# Designing a nanobody against a putative pterin-4-alpha-carbinolamine dehydratase

The target is a putative pterin-4-alpha-carbinolamine dehydratase, and the binder is a nanobody, a single antibody domain with three variable loops, CDR1 to CDR3.

Target sequence: MSLADNKCIPCRGGVPPLTESQAMNLLGQLDSSWELTNSATHLQRSYLFKNFVHAMDFANKLADVAEEEGHHPELHIGWGKCTVDLWTHKINGLTESDFFLAAKSDRVLEIVRSATEGIQP

Starting nanobody: QVQLQESGGGLVQAGGSLRLSCAASGYTEGIYAMAWYRQAPGKEREFVAAIDIDGITDYADSVKGRFTISRDNAKNTVYLQMNSLKPEDTAVYYCAAYVLRDGRYRAYWGQGTQVTVSS

Computed backbone of the complex, before any changes:
């Protein structure tokens, strides 16, 4: 089962965040561009695009996924770039849902790239 | 950059054993942990085992009791002892090094080594 196939589960608070070891194991199941930041309490990736419009299209599609899942990233959007920053606010750390949403974010990238066939490397 | 070289893959009969090795070289400062992942044809990459700088290990449920990860005294080489191999263990096995630099954790990957378990 892929990380992206799992449903994000709301955090009720009072549960411990993933340990660094647990977070690193999940990180290894993601695209190598993902990083743990903020002392392994955040999960982050920057996506690159041709222009601002493509970055916004990605961000809007990811927003739809986040609303469906009830789990939301922070997004930093600039010309040709969208940075996705994930953590579970209630515990100020990482849960499996952060990694599930990260994997779904990578699937959104695949959708946007397929729709824009002809983007050369 | 961290460079990883896997070795020890090959063809083995079901019930047999293999020992994989992974040596890290190049800019190895900040390696916090090393791990093995595997990918079978048509499947996504999955976690197999990890060992951190303190020697703490973790294993996927599917390999617990059969596989053992260890590291040498130099801390830049890890091993995966694979016992009681099954055809479903057939995959390309990848070594990963987890690096912590400037508060950021990243994974670096080797090229992979093929393990094929025949029935």
């Amino acid at each position: 089962m892929s990380l992206a196939d799992n449903k994000c589960i709301p955090c009720r608070g009072g549960v411990p965040p993933l340990t660094e070891s647990q977070a690193m194991n999940l990180l290894g199941q993601l695209d190598s561009s993902w990083e743990l930041t903020n002392s392994a309490t955040h999960l982050q990736r920057s996506y690159l695009f041709k222009n601002f419009v493509h970055a916004m299209d990605f961000a809007n599609k990811l927003a739809d996924v986040a609303e469906e899942e009830g789990h939301h990233p922070e997004l930093h959007i600039g010309w040709g770039k969208c940075t996705v920053d994930l953590w579970t606010h209630k515990i100020n750390g990482l849960t499996e849902s952060d990694f599930f949403l990260a994997a779904k974010s990578d699937r959104v990238l695949e959708i946007v790239r397929s729709a824009t066939e002809g983007i050369q490397p | 950059q961290v460079q990883l070289q896997e070795s020890g893959g090959g063809l083995v009969q079901a019930g047999g054993s293999l020992r994989l090795s992974c040596a890290a070289s190049g800019y190895t400062e900040g390696i916090y942990a090393m791990a093995w992942y595997r990918q079978a044809p048509g499947k996504e990459r999955e976690f197999v085992a990890a060992i951190d700088i303190d020697g703490i290990t973790d294993y996927a449920d599917s390999v617990k009791g059969r596989f053992t990860i260890s590291r040498d005294n130099a801390k830049n080489t890890v091993y995966l002892q694979m016992n009681s191999l099954k055809p479903e263990d057939t995959a390309v096995y990848y070594c990963a090094a987890y690096v912590l630099r400037d508060g950021r954790y990243r994974a670096y990957w080797g090229q992979g080594t093929q393990v094929t378990v025949s029935s």

The target site consists mainly of a helix spanning Glu20 to Gln29, a strand from Glu35 to Thr37, nearby Gln44 and adjoining loops. Numbering is sequential along each chain and follows no antibody scheme.

All structures and outcomes here are computed, and judgements of interface quality are untested by experiment. Each candidate makes one or more replacements in the template, the best nanobody so far.

## 1. Position 32

The first candidate has phenylalanine in place of Tyr32 in CDR1. The starting nanobody cannot be placed reliably on the target, so the tyrosine has no known partners. The modelled interface is essentially unchanged, and the template stays. Removing the hydroxyl leaves the placement uncertain.

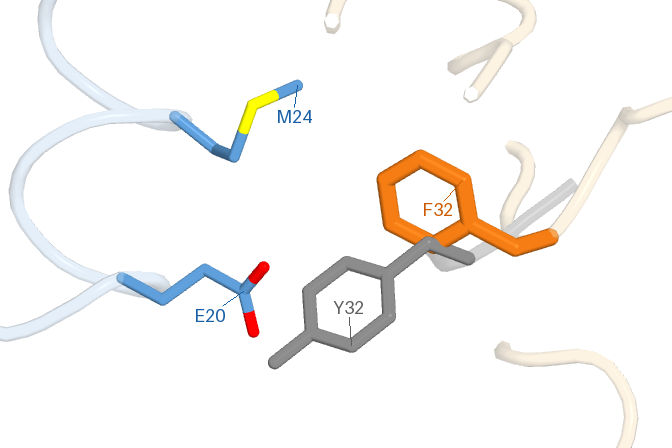
Phenylalanine (orange) in place of Tyr32 (gray), with target Glu20 and Met24 in blue. In every panel, a dashed line is a polar contact in that particular model; the text counts only contacts that most of the models share.

## 2. Position 104

Leucine stands in place of Arg104, a CDR3 residue whose contacts are likewise undefined. The modelled interface deteriorates, so arginine remains. With neither version convincingly docked, contacts cannot explain the difference.

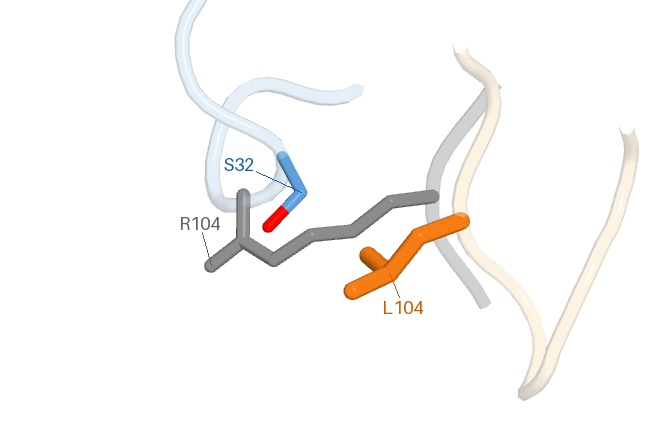
Leucine in place of Arg104, with target Ser32 and the old binder laid onto the new pose.

## 3. Position 98

This candidate carries leucine in place of Tyr98, another CDR3 residue without assignable contacts. The modelled interface improves, and Leu98 enters the template. The nanobody now adopts a defined pose, with leucine against target Met24 and Leu36. This hydrophobic patch between helix and strand probably accommodates leucine more readily than the larger, more polar tyrosine.

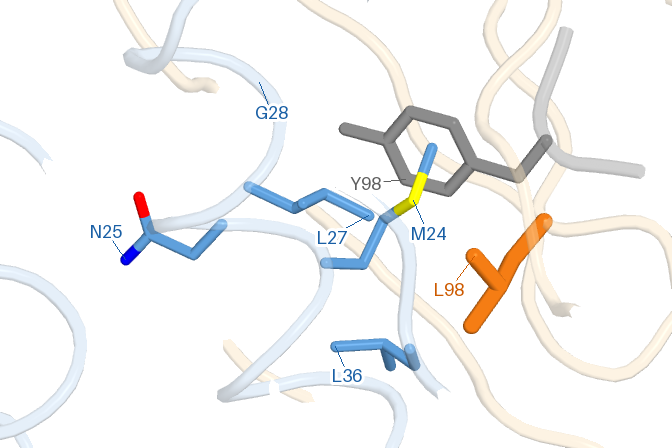
Leucine in place of Tyr98, among target Met24, Asn25, Leu27, Gly28 and Leu36.

## 4. Positions 104 and 106

Histidine in place of Arg104 accompanies aspartate in place of Arg106. Both arginines form salt bridges with target Glu35, and Arg104 also contacts target Thr37 and hydrogen-bonds to Gln44. The modelled interface deteriorates sharply, and neither replacement is kept. No reliable pose remains. Removing positive charges and adding a negative one near a glutamate is a likely cause, though the two effects cannot be separated.

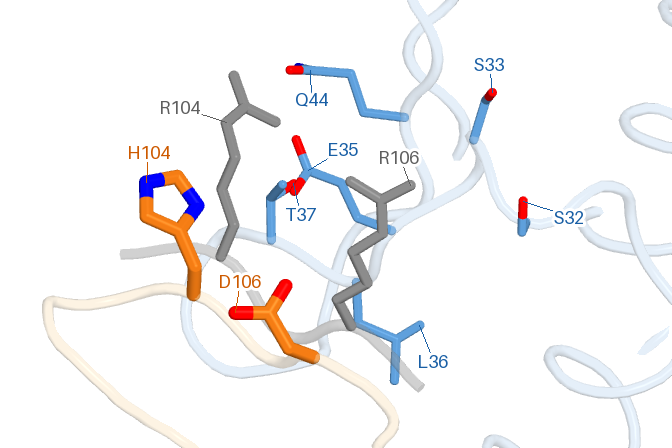
Histidine and aspartate in place of Arg104 and Arg106, with target Glu35, Thr37 and Gln44.

## 5. Position 98

Valine is tried in place of Leu98, which rests on target Met24 and Leu36. A large deterioration of the modelled interface follows, and leucine stays. The docking becomes uncertain, perhaps because valine, shorter by one carbon, cannot reach far enough into the patch.

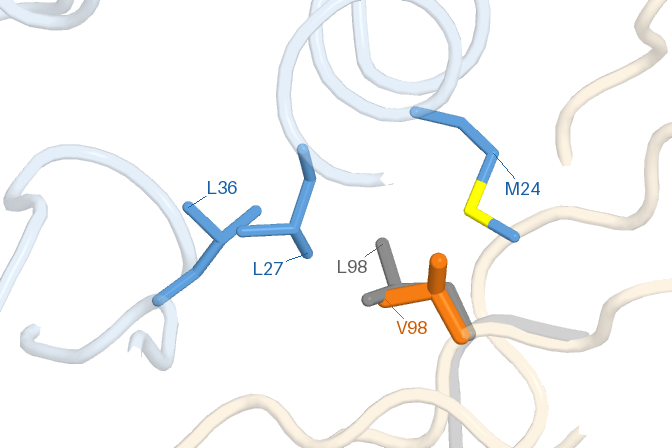
Valine in place of Leu98, laid onto the template's pose beside target Met24, Leu27 and Leu36.

## 6. Position 102

Here CDR3 receives glycine in place of Asp102, which has no persistent contact with the target. The modelled interface improves, and Gly102 joins Leu98 in the template. Glycine makes no lasting contact either, but the binder's framework Tyr37 gains a hydrogen bond to the backbone of target Gly28. The benefit seems indirect: glycine may ease the loop's turn, or losing a negative charge may help at a site bearing glutamates.

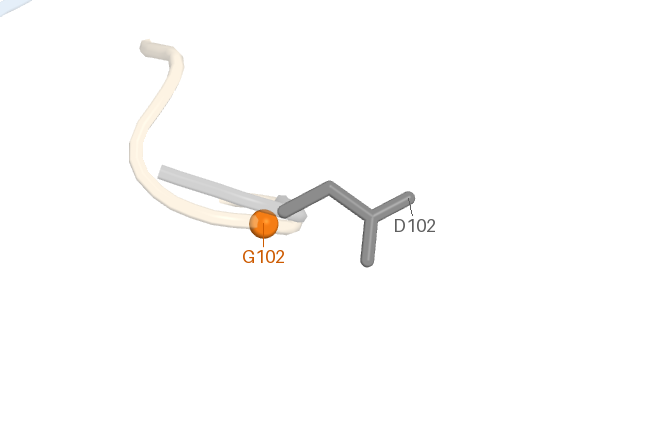
Glycine in place of Asp102, with no target residue near enough to draw.

## 7. Positions 50 and 104

Glutamine in place of Ala50, in CDR2, comes with histidine in place of Arg104. The alanine touches target Ser21, while the arginine engages target Glu35, Thr37 and Gln44. The modelled interface deteriorates greatly, leaving the template as it is. The candidate has no dependable placement, which could reflect crowding by glutamine, loss of the salt bridge, or both.

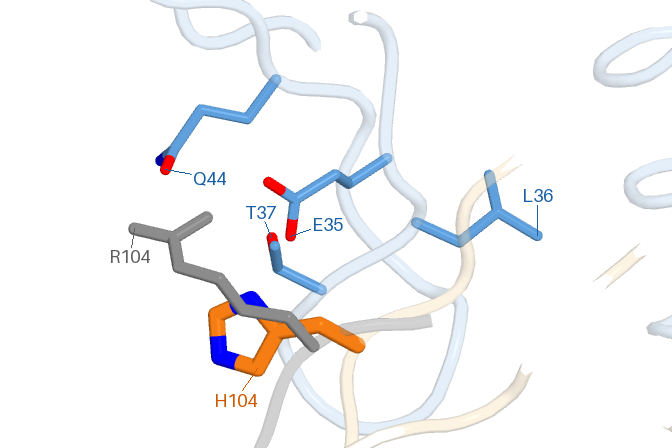
Histidine in place of Arg104, with target Glu35, Leu36, Thr37 and Gln44.

## 8. Positions 103 and 104

The replacements are lysine in place of Gly103 and threonine in place of Arg104. Glycine grazes target Leu36, Thr37 and Asn38, next to the arginine's salt bridge with target Glu35. The modelled interface deteriorates severely, and both are discarded. No contacts can be assigned with confidence. Threonine is short and uncharged, and a positive charge one position earlier apparently does not compensate.

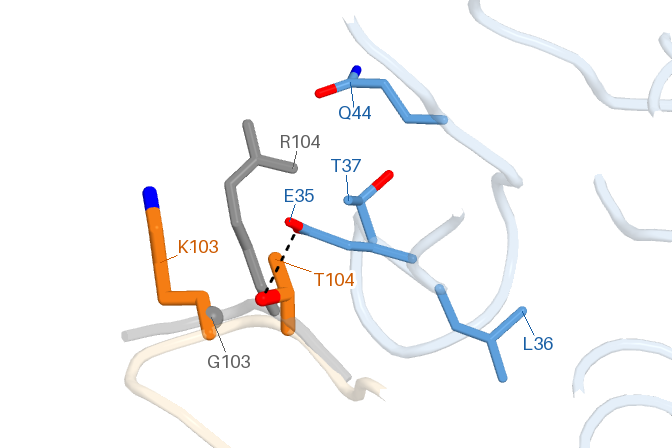
Lysine and threonine in place of Gly103 and Arg104, with target Glu35, Thr37 and Gln44.

## 9. Positions 29 and 52

This candidate has serine in place of Glu29 and asparagine in place of Asp52. Glu29 lacks a steady partner. Asp52 lies against target Glu20, despite their like charges, and makes a backbone hydrogen bond to target Ser21. The modelled interface deteriorates markedly, so the template stands. Relief of repulsion might be expected to help, yet the pose becomes unreliable. The contacts do not reveal why, or which replacement is responsible.

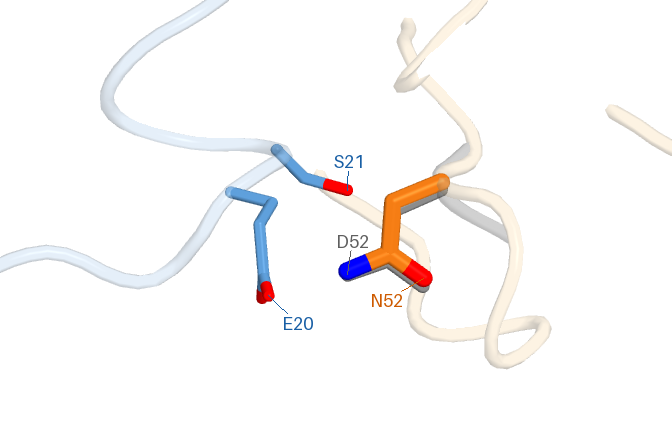
Asparagine in place of Asp52, laid onto the template's pose near target Glu20 and Ser21.

## 10. Position 103

Arginine goes in place of Gly103, which brushes target Leu36, Thr37 and Asn38. The modelled interface deteriorates, and glycine is retained. Arginine makes only the same glancing contacts, so these offer no explanation. The loop may prefer glycine's backbone freedom.

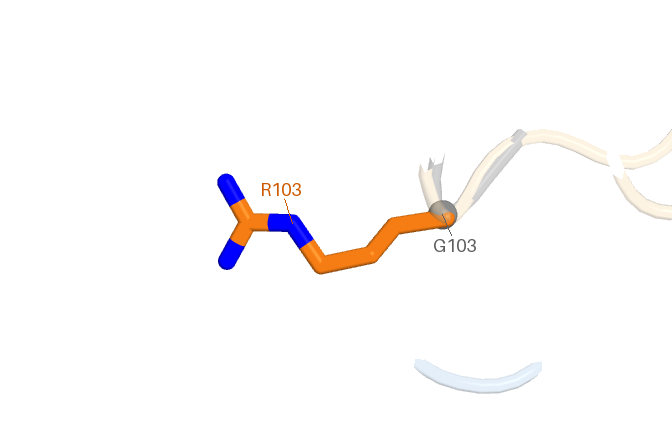
Arginine in place of Gly103, with no target residue close enough to show.

## 11. Positions 98 and 103

Isoleucine in place of Leu98 is paired with lysine in place of Gly103. In the current template, leucine rests on target Met24 and glycine skims target Leu36 to Asn38. The modelled interface deteriorates steeply, and the pair is dropped.

Isoleucine still meets Met24, and lysine extends the light contact to target Ser39, but the pose shifts. Binder Tyr32, Glu44 and Arg45 gain contacts with target Met24, Ser2 and Leu30, respectively. Meanwhile binder Ala33 and Ala35 leave Met24, and Tyr37 loses its bond to target Gly28. Isoleucine's branching near the backbone or the loss of glycine may disturb the fit.

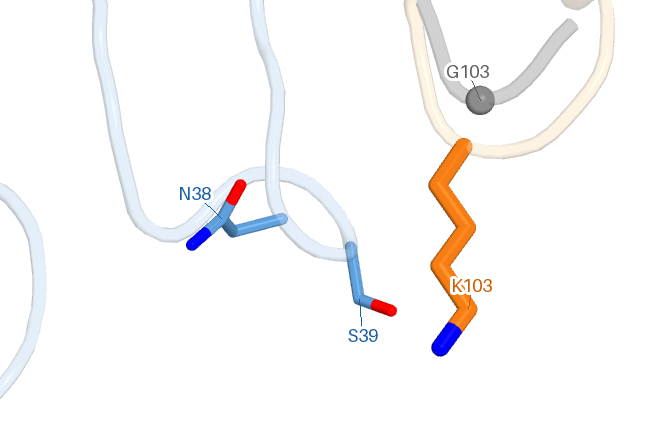
Lysine in place of Gly103, with target Asn38 and Ser39.

## 12. Positions 50 and 106

Threonine in place of Ala50 accompanies lysine in place of Arg106. The alanine touches target Ser21, and the arginine pairs with target Glu35. The result is a strong deterioration of the modelled interface, and neither is adopted.

Threonine only grazes target Ser21 and Met24. Lysine bonds to the backbone of target Ser32 and touches Glu35 without a salt bridge. Binder Tyr37 loses its hold on target Gly28, and Asp52 its packing against target Glu20. Either threonine's bulk or lysine's shorter reach could be responsible.

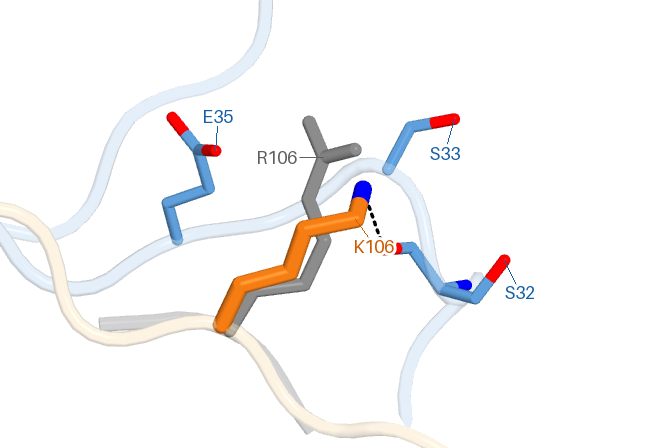
Lysine in place of Arg106, with target Ser32, Ser33 and Glu35.

## 13. Position 58

Glutamine stands in place of Asp58, a CDR2 residue that contacts target Ser21 and hydrogen-bonds to target Asn25. The modelled interface deteriorates, so aspartate stays. Glutamine lies against target Gln22 instead, and binder Asp52 loses its backbone bond to Ser21. The longer side chain seems poorly matched to the distance to Asn25.

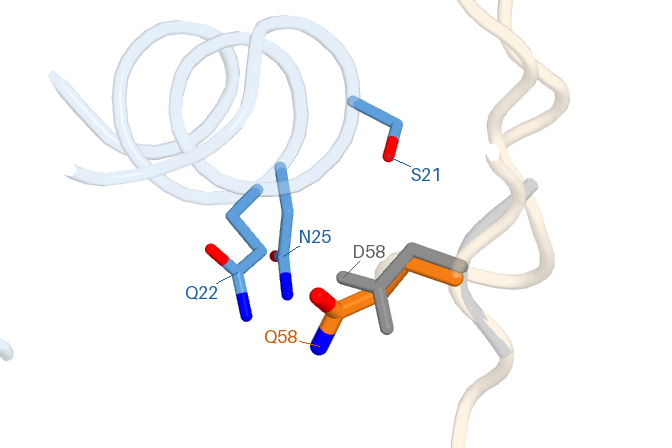
Glutamine in place of Asp58, with target Ser21, Gln22 and Asn25.

## 14. Position 58

Asparagine in place of Asp58 preserves the size of the residue facing target Ser21 and Asn25. The modelled interface deteriorates sharply, and aspartate again remains. The nanobody has no trustworthy pose. Since both amides fare worse, the carboxylate itself probably matters, through its charge or its ability to accept hydrogen bonds.

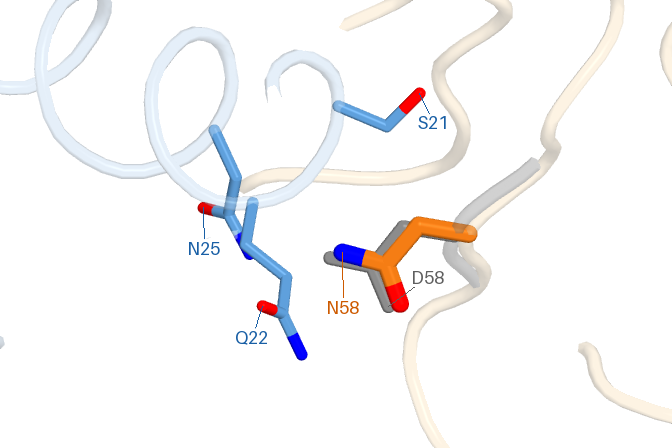
Asparagine in place of Asp58, laid onto the template's pose with target Ser21, Gln22 and Asn25.

## 15. Position 33

CDR1 receives glutamate in place of Ala33, which touches target Met24. The modelled interface deteriorates greatly, and the replacement is set aside. Glutamate sits near target Glu20, suggesting that repulsion displaces the binder. Framework Tyr37 and Phe47 now meet target Ser21, and Arg45 bonds to target Asn25. Binder Ala35 leaves Met24, and Tyr37 loses its bonds to the target backbone at Met24 and Gly28.

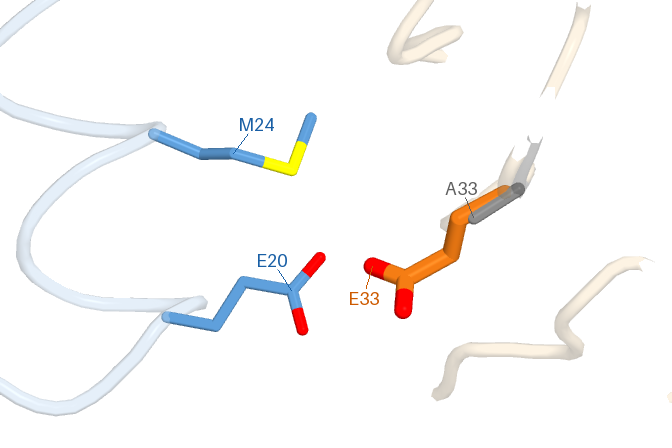
Glutamate in place of Ala33, with target Glu20 and Met24 and the old binder laid onto the new pose.

## 16. Position 35

Leucine is put in place of Ala35, which also lies against target Met24. The modelled interface suffers a large deterioration, and alanine is kept. No convincing pose emerges. Although leucine suits methionine chemically, there is probably too little room for it here.

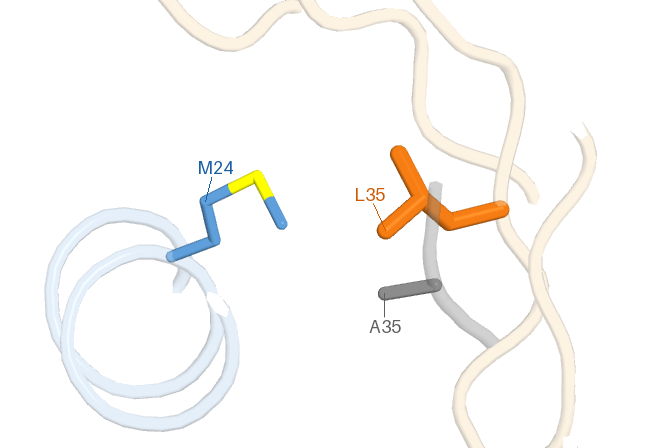
Leucine in place of Ala35, with target Met24.

## 17. Positions 52 and 106

This candidate combines asparagine in place of Asp52 with lysine in place of Arg106. The aspartate contacts target Glu20 and Ser21, and the arginine forms a salt bridge with target Glu35. The modelled interface deteriorates severely, and the template holds. Asparagine hydrogen-bonds to Glu20, but lysine merely brushes target Ser32 and Glu35. The lost salt bridge may outweigh the new bond, although asparagine, also present in candidate 9, could itself be harmful.

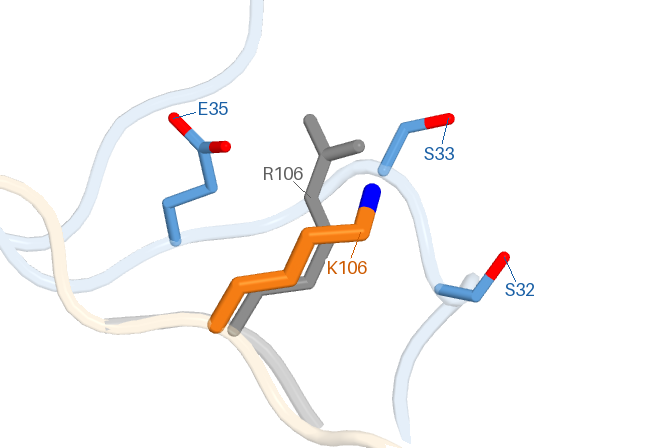
Lysine in place of Arg106, beside target Ser32, Ser33 and Glu35.

## 18. Position 104

Glycine goes in place of Arg104, the partner of target Glu35, Thr37 and Gln44. The modelled interface deteriorates markedly, and arginine remains. Docking is no longer reliable. Because this replacement is made alone, it supports the inference that arginine's reach and charge help anchor CDR3.

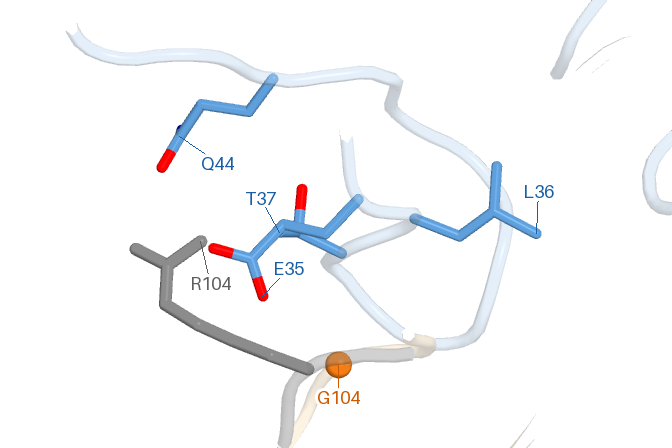
Glycine in place of Arg104, with target Glu35, Leu36, Thr37 and Gln44.

## 19. Positions 32 and 33

Isoleucine in place of Tyr32 comes with arginine in place of Ala33. The tyrosine hydrogen-bonds to target Glu20 and rests against it and Ala40, while the alanine touches target Met24. The modelled interface improves greatly, and both replacements enter the template.

Isoleucine only grazes Met24, whereas arginine lies against it and hydrogen-bonds to target Asn25. Framework Tyr37 gains contact with target Gln29, and Glu44 touches and bonds to target Ser2. In exchange, binder Ala35 and Ala50 lose their packing, and Tyr37 its bond to target Gly28. Arginine plausibly suits this spot by offering a hydrocarbon stem to methionine and a polar tip to asparagine, but neither replacement can be credited alone.

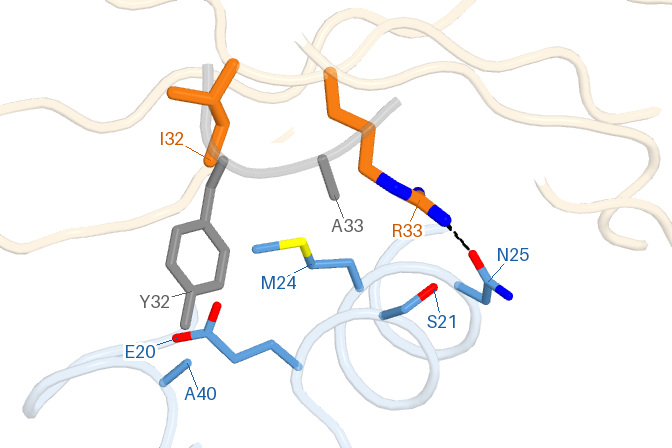
Isoleucine and arginine in place of Tyr32 and Ala33, with target Glu20, Ser21, Met24, Asn25 and Ala40.

## What the predictions favor

Candidate 19 is the best design, with a confidently predicted interface far better than that of the start. It carries the replacements Ile32, Arg33, Leu98 and Gly102.

Final nanobody: QVQLQESGGGLVQAGGSLRLSCAASGYTEGIIRMAWYRQAPGKEREFVAAIDIDGITDYADSVKGRFTISRDNAKNTVYLQMNSLKPEDTAVYYCAALVLRGGRYRAYWGQGTQVTVSS

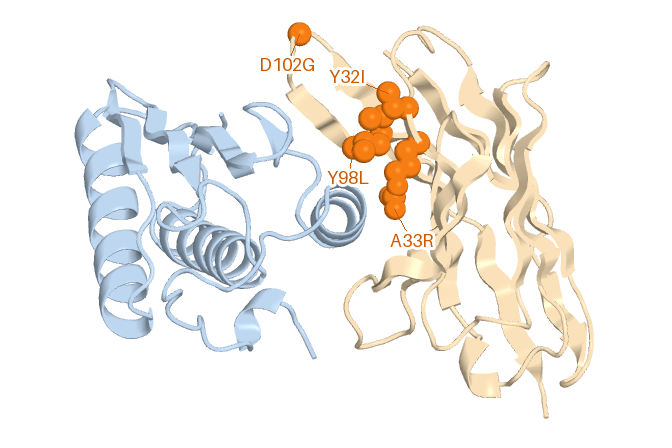
The final complex, with the target pale blue, the binder pale orange and side chains that differ from the start as orange spheres.

At the target helix, the predictions favor closely fitted packing around Met24 and hydrogen-bond partners for Asn25. Binder position 98 does better with leucine than with tyrosine or valine, and position 58 prefers aspartate to either amide. Arg33, favored together with Ile32, reaches both target residues. Framework Tyr37, Arg45, Phe47 and Trp109 also cover the helix, and Glu44 reaches target Ser2, though alternatives to these are untested.

At the target strand, the predictions favor long, positive side chains facing Glu35. The evidence is firmest for binder Arg104. Arg106 is varied only alongside other positions, but lysine there does not reproduce its salt bridge. Between them, Tyr105 pairs its backbone with target Leu36 and contacts target Met24, Ser39 and Ala40. Glycine is preferred at binder positions 102 and 103, probably for the shape of the loop.

For predicted binding, the changes to avoid in the nanobody are an acidic residue at 33 near target Glu20, added bulk at 35 or 103, a shorter side chain at 98, and loss of the carboxylate at 58 or of the arginines facing target Glu35.